Residue swaps in an antibody Fv against a BrnT family toxin

Target, a BrnT family toxin: MRVEGFLWDDDNVEHIARHDVYPFEVEEVFEARNYTYRVKGKRGDERFVTLGQTLDSRYLTVVWALREKLVYVITARDSTQSERRLLQKRGKGRR

Starting Fv: VH: QVQLQQSGTELMRPGASVKISCKAFGYTFTNGIINWMKQRPGQGLDWIGYIRPSNRKATNNRKFKGKATLTVDRSSSTAYMELSSLTSEDSAVYYCARLGASLIAFAYWGQGTLVTVSA VL: DIVLTQSPTYLAVSLGQRATISCRASESVRLSFVDLVHWYQQKPGQPPKLLIYRASKLASGIPARFSGSGSRTDFTLTINPVETDDVATYYCQQLLKRPVTFGSGTKLEIK

The site is largely acidic, with exposed nonpolar side chains among the charges. Target helices supply Asp10, Val13, Glu14, Ala17, Pro23, Phe24, Glu25, Glu27 and Glu28. Target loops supply Phe6 to Asp9, Asp20 to Tyr22, and Asp56, next to the strand residues Ser57 and Arg58. Binder residues always carry VH or VL here, and residues without a chain label belong to the target. Numbering runs sequentially along each chain and follows no antibody scheme.

All structures and binding outcomes here come from computation, and none has been measured. Each mutant is built on and compared with the template, the best design up to that point.

Following VH Arg52His, predicted binding to the target is essentially unaltered. In CDR-H2, the arginine forms a salt bridge with Glu25 and a hydrogen bond to the Asp20 backbone, but it also lies against the like charge of target Arg58. Histidine stays against Arg58 without that repulsion and hydrogen bonds to Glu25 and Asp56. Nearby, VH Ile33 picks up Asp20, and VH Asn35 bonds to Tyr22. The new contacts plausibly make up for the lost ones. The starting Fv remains the template.

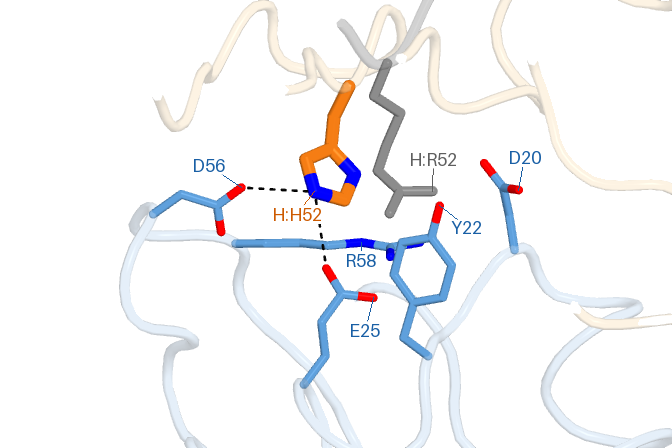
VH Arg52His beside target Asp20, Tyr22, Glu25, Asp56 and Arg58, with the old side chain gray, the new one orange and the target residues blue. These views use one predicted model apiece and draw its polar contacts as dashes; a bond that most other predictions lack is treated as absent in the text.

With VL Leu31Lys/Ser32Phe, the computed affinity for the target stays about where it was. In CDR-L1, VL Leu31 rests on Trp8 and Pro23; lysine keeps Trp8, leaves Pro23 and pairs with Glu27. VL Ser32 hydrogen bonds to the backbone of Phe6 and Trp8, whereas phenylalanine, lacking a hydroxyl, makes only nonpolar contact with Leu7 and Leu70. The exchange looks roughly even, and neither swap is kept.

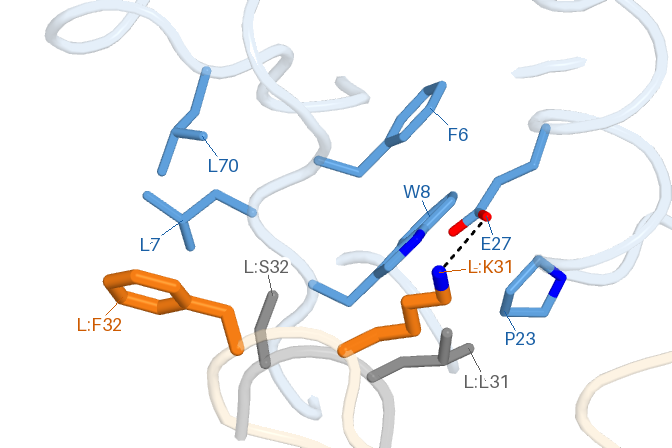
VL Leu31Lys/Ser32Phe with target Phe6, Leu7, Trp8, Pro23, Glu27 and Leu70.

If VL Arg54Tyr is made, the Fv is predicted to bind the target worse. This CDR-L2 arginine forms salt bridges with Asp10 and Glu14, which sit one helical turn apart and so face the same way. Tyrosine only grazes Asp10 and Val13. A neutral ring cannot offset those carboxylates, and the lost charge pairing is the likely cost. The template keeps its arginine.

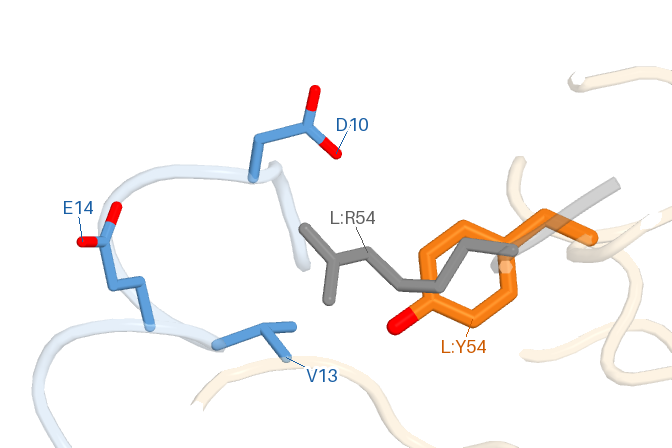
VL Arg54Tyr with target Asp10, Val13 and Glu14.

With VH Ile104Leu/VL Leu36Phe, the binder is expected to bind more tightly. At VH 104 in CDR-H3, leucine covers Val13, Ala17 and Tyr22 just as isoleucine does. At VL 36 in CDR-L1, leucine has no lasting contact with the target, while the longer phenylalanine reaches Val13 and Pro23. The backbone hydrogen bond from VH Gly32 to Asp20 is lost. Burying more nonpolar surface under the ring is a reasonable explanation, although the swaps arrive together and neither can take the credit alone. Both go into the template.

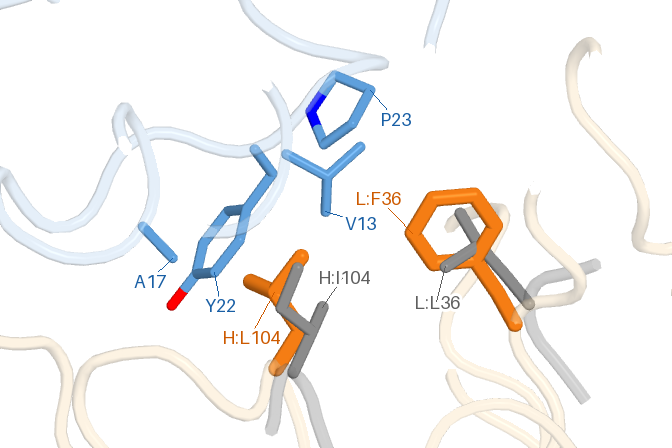
VH Ile104Leu/VL Leu36Phe with target Val13, Ala17, Tyr22 and Pro23.

Flagging VH Leu99Met: in the model, probably indistinguishable from the template. Leucine at this CDR-H3 position leans on Tyr22, and methionine does the same. One nonpolar side chain replaces another of similar volume and finds no new partner, which fits the flat result. The swap is dropped.

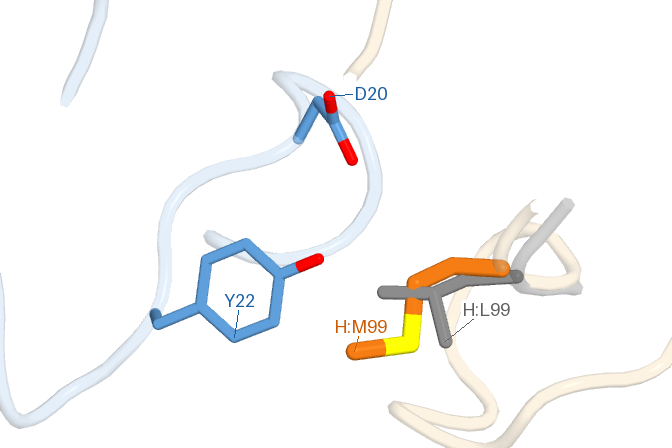
VH Leu99Met with target Asp20 and Tyr22.

Following VL Phe36Trp, modelled binding to the target is reduced. Tryptophan sits on Val13 and Pro23 as phenylalanine does, and VH Gly32 even recovers its backbone bond to Asp20. The contacts therefore do not explain the drop. The bulkier indole may simply fit this small nonpolar patch less well. Phenylalanine stays.

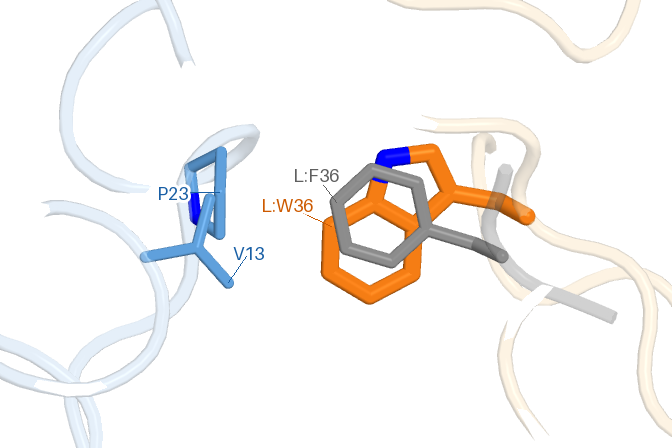
VL Phe36Trp with target Val13 and Pro23.

With VH Leu99Asn, the predicted affinity for the target rises sharply. The leucine's nonpolar contact with Tyr22 gives way to a hydrogen bond from asparagine to Asp20. Other residues gather on that aspartate too: VH Gly32 bonds to it through the backbone, and VH Ile33 and VH Leu104 close against it. In exchange, VH Arg52 loses a salt bridge it makes to Asp20 in the template, VH Ser102 leaves Glu14, and VH Leu104 leaves Val13.

A carboxylate at an interface gives up water and needs hydrogen bond donors in its place. An amide can supply them, while leucine and methionine cannot, which would account for both results at this position. This mutant becomes the template.

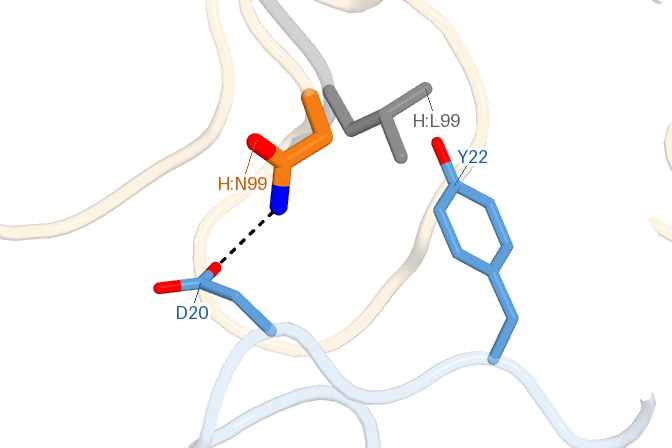
VH Leu99Asn with target Asp20 and Tyr22.

If VL Phe33Tyr/Phe36Tyr is made, the Fv is predicted to bind far worse. Each swap adds only a hydroxyl, and the local contacts persist. VL Tyr33 lies on Leu7 and keeps the main-chain hydrogen bond with Trp8, and VL Tyr36 still meets Val13 and Pro23. Further off, VL Leu95 gains Tyr22, but VH Ile33 and VH Leu104 come away from Asp20, and VH Leu104 also loses Val21. A hydroxyl without a partner may be costly to bury or may shift the Fv, though neither tyrosine can be singled out. The template is unchanged.

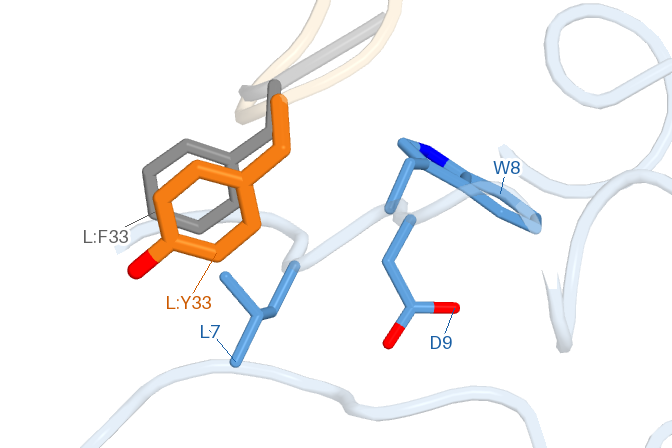
VL Phe33Tyr with target Leu7, Trp8 and Asp9.

With VL Val34Leu/Phe36Tyr, the binder is expected to bind much less tightly. Leucine at VL 34 adds Trp8 to the valine's contacts with Asp9 and Val13, but VL Tyr36 now only skims Val13 and Pro23. VH Asn99 gains contact with Tyr22, while VH Ile33 and VH Leu104 again withdraw from Asp20 and VH Thr59 loses its hydrogen bond to Asp56. Tyrosine at VL 36 is common to this mutant and the previous one, making it the natural suspect, but it is not tested alone. Neither swap is kept.

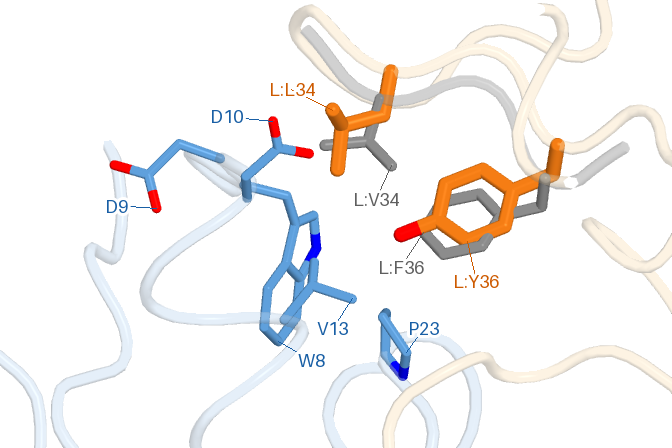
VL Val34Leu/Phe36Tyr with target Trp8, Asp9, Asp10, Val13 and Pro23.

Flagging VH Asn31Ser/Ile33Ala/Ala101Pro: by prediction, probably tighter than the template. In CDR-H1, VH 31 stays at the fringe near Asp20 with either side chain. VH Ala33 gives up the isoleucine's side-chain contact with Asp20 and Tyr22 and makes a backbone hydrogen bond to Asp20, as VH Gly32 loses its own. In CDR-H3, VH Ala101 brushes Ala17 and Arg18, and proline has no stable contact.

The gains appear in the neighbours. VH Arg52 regains its salt bridge with Asp20, VH Asn99 adds a hydrogen bond to Tyr22, and VL Leu95 settles against that ring. The smaller residue at VH 33 may let the target loop seat more closely, and proline may stiffen CDR-H3, but their shares cannot be separated. All three swaps enter the template.

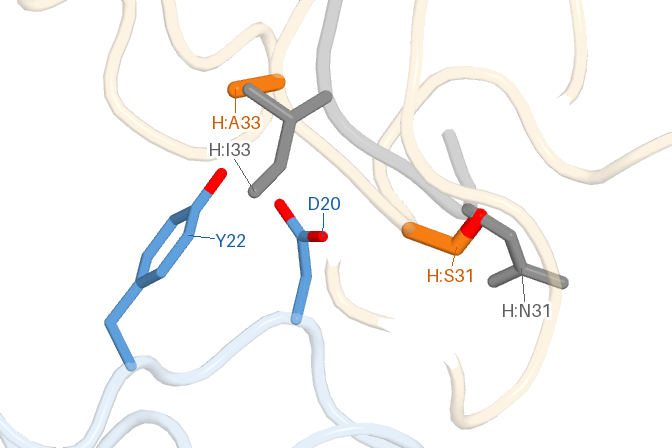
VH Asn31Ser/Ile33Ala with target Asp20 and Tyr22.

Following VH Gly32Tyr/VL Leu95Asn, computed binding is about the same. Tyrosine at VH 32 turns the glycine's glancing contact with Asp20 into a fuller one, and asparagine at VL 95 in CDR-L3 lies against Tyr22 as leucine does. Neither adds a hydrogen bond, and the extra surface seems to bring little. The template stands.

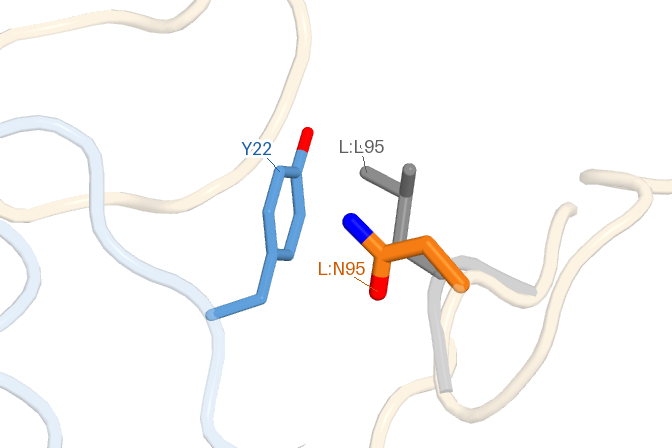
VL Leu95Asn with target Tyr22.

With VL Leu96Val/Arg98Lys, the modelled affinity holds roughly level. In CDR-L3, VL 96 hardly reaches Phe24 as either leucine or valine. Lysine at VL 98 reproduces the arginine's contacts, lying along Phe24 and forming salt bridges with Glu28 and Asp56. This suggests that either long, positively charged side chain can serve here. The swaps are not carried forward.

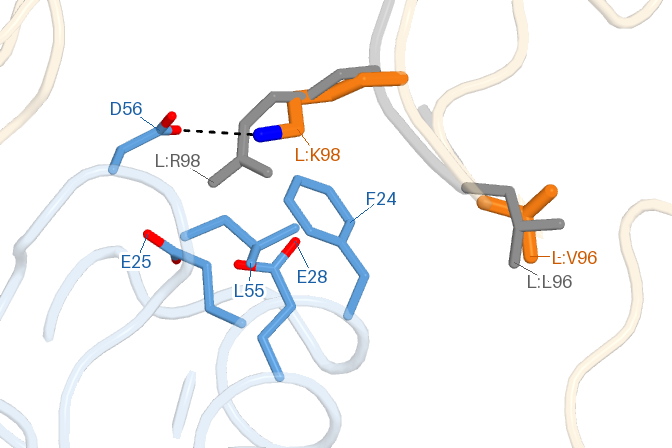
VL Leu96Val/Arg98Lys with target Phe24, Glu25, Glu28, Leu55 and Asp56.

If VH Leu104Tyr/VL Arg54Leu is made, the Fv is expected to bind far worse. VH Leu104 fits against Ala17, Val21 and Tyr22; the larger tyrosine keeps only Tyr22 of these and moves onto Pro23. Leucine at VL 54 gives up the salt bridges with Asp10 and Glu14 and makes only faint contact with Val13 and Glu14. VL Lys57 picks up Glu14, evidently without making up the difference. The lost charge agrees with the earlier tyrosine swap at VL 54, and a poorer fit at VH 104 may add to the cost. Both swaps are discarded.

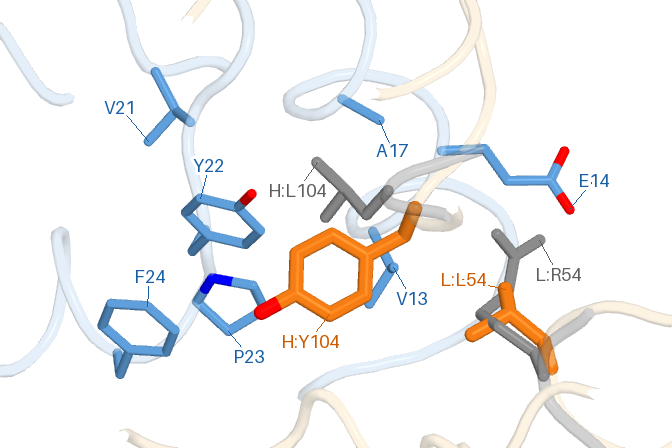
VH Leu104Tyr/VL Arg54Leu with target Val13, Glu14, Ala17, Val21, Tyr22 and Pro23.

With VH Lys57Leu/VL Lys57Gly, the binder is expected to bind about as tightly as before. VH Lys57 in CDR-H2 is only loosely near Asp56 and Ser57, and leucine there rests on target Ser57. VL Lys57 in CDR-L2 has a salt bridge with Asp10, which glycine removes. That bridge may be dispensable while VL Arg54 still pairs with Asp10, or the new VH contact may offset its loss. The template retains both lysines.

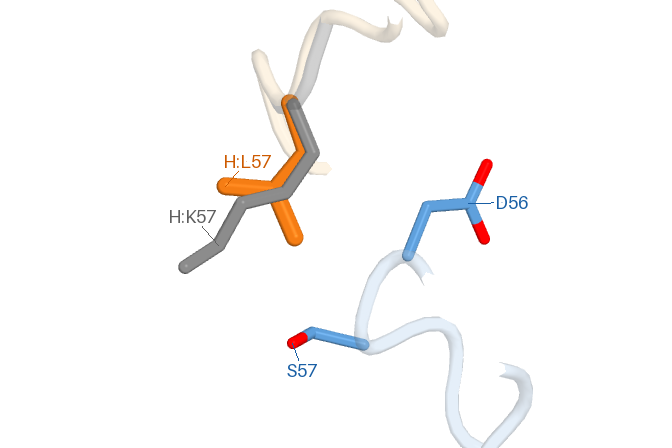
VH Lys57Leu with target Asp56 and Ser57.

Flagging VH Arg52Ile/VH Asn55Ser/VL Leu95Met: as modelled, probably much looser than the template. Isoleucine at VH 52 still touches Arg58 and removes the like-charge pairing, but it forfeits the salt bridges with Asp20 and Glu25 and the bond to the Asp20 backbone. Serine at VH 55 loses the asparagine's marginal contact with Ser57 and Arg58, and methionine at VL 95 stays on Tyr22. Elsewhere, VH Tyr50 bonds to Glu25, VH Thr59 presses on Asp56, and VH Leu104 leaves Val21. The polar contacts lost at VH 52 are the likeliest cause, since histidine, which can still hydrogen bond, is tolerated on the starting template. The other swaps may contribute, and none of the three is kept.

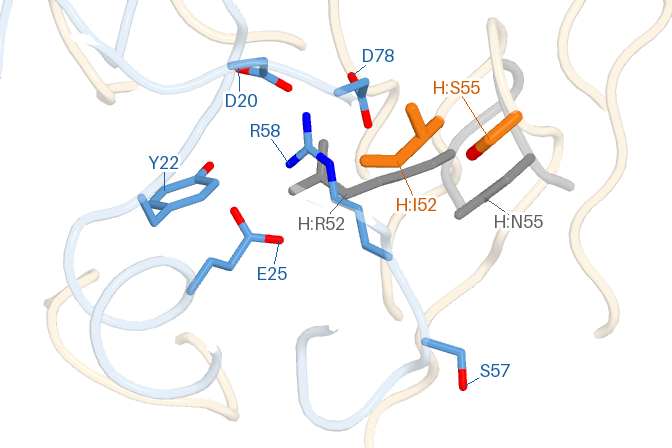
VH Arg52Ile/Asn55Ser with target Asp20, Tyr22, Glu25, Ser57, Arg58 and Asp78.

The best design overall carries VH Asn31Ser/Ile33Ala/Leu99Asn/Ala101Pro/Ile104Leu and VL Leu36Phe. It is predicted to bind far better than the starting Fv, and its interface is modelled with confidence.

Final Fv: VH: QVQLQQSGTELMRPGASVKISCKAFGYTFTSGAINWMKQRPGQGLDWIGYIRPSNRKATNNRKFKGKATLTVDRSSSTAYMELSSLTSEDSAVYYCARNGPSLLAFAYWGQGTLVTVSA VL: DIVLTQSPTYLAVSLGQRATISCRASESVRLSFVDFVHWYQQKPGQPPKLLIYRASKLASGIPARFSGSGSRTDFTLTINPVETDDVATYYCQQLLKRPVTFGSGTKLEIK

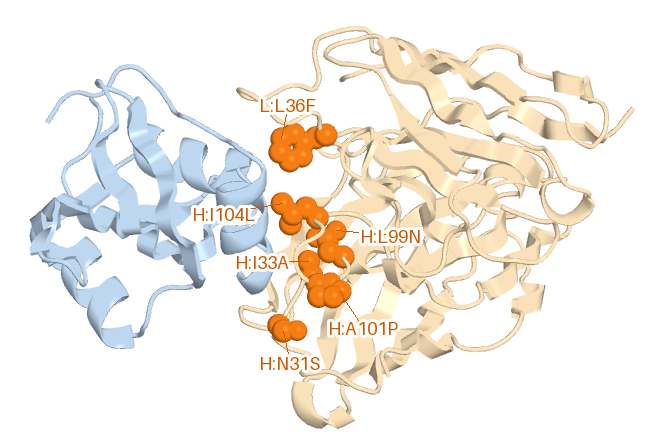
The whole final complex, with the target pale blue, the binder pale orange and the side chains that differ from the start as orange spheres.

The predictions favor a binder that surrounds target Asp20 and Tyr22 with hydrogen bonding partners. The clearest evidence is asparagine at VH 99, a large predicted gain from a single swap. VH 52 appears to need a polar side chain that reaches the nearby acids, with arginine in the final design and histidine comparable in the starting one. A small residue at VH 33 and proline at VH 101 are favored only as part of a group with serine at VH 31.

Around that centre, the predictions favor positive charge facing the acids: arginine at VL 54 for Asp10 and Glu14, and arginine or lysine at VL 98 for Glu28 and Asp56. The nonpolar surface is best matched by phenylalanine at VL 36 over Val13 and Pro23, together with leucine at VH 104 over Ala17, Val21 and Tyr22. VL 31 to 34 line the target loop around Trp8, and VL 31 and 32 tolerate a joint change, as do the pairs tried at VH 32 with VL 95 and at VH 57 with VL 57.

The predictions argue against an uncharged residue at VL 54, a nonpolar one at VH 99 and tryptophan at VL 36. On the weaker evidence of combined swaps, they also argue against tyrosine at VL 36 or VH 104 and a purely nonpolar side chain at VH 52.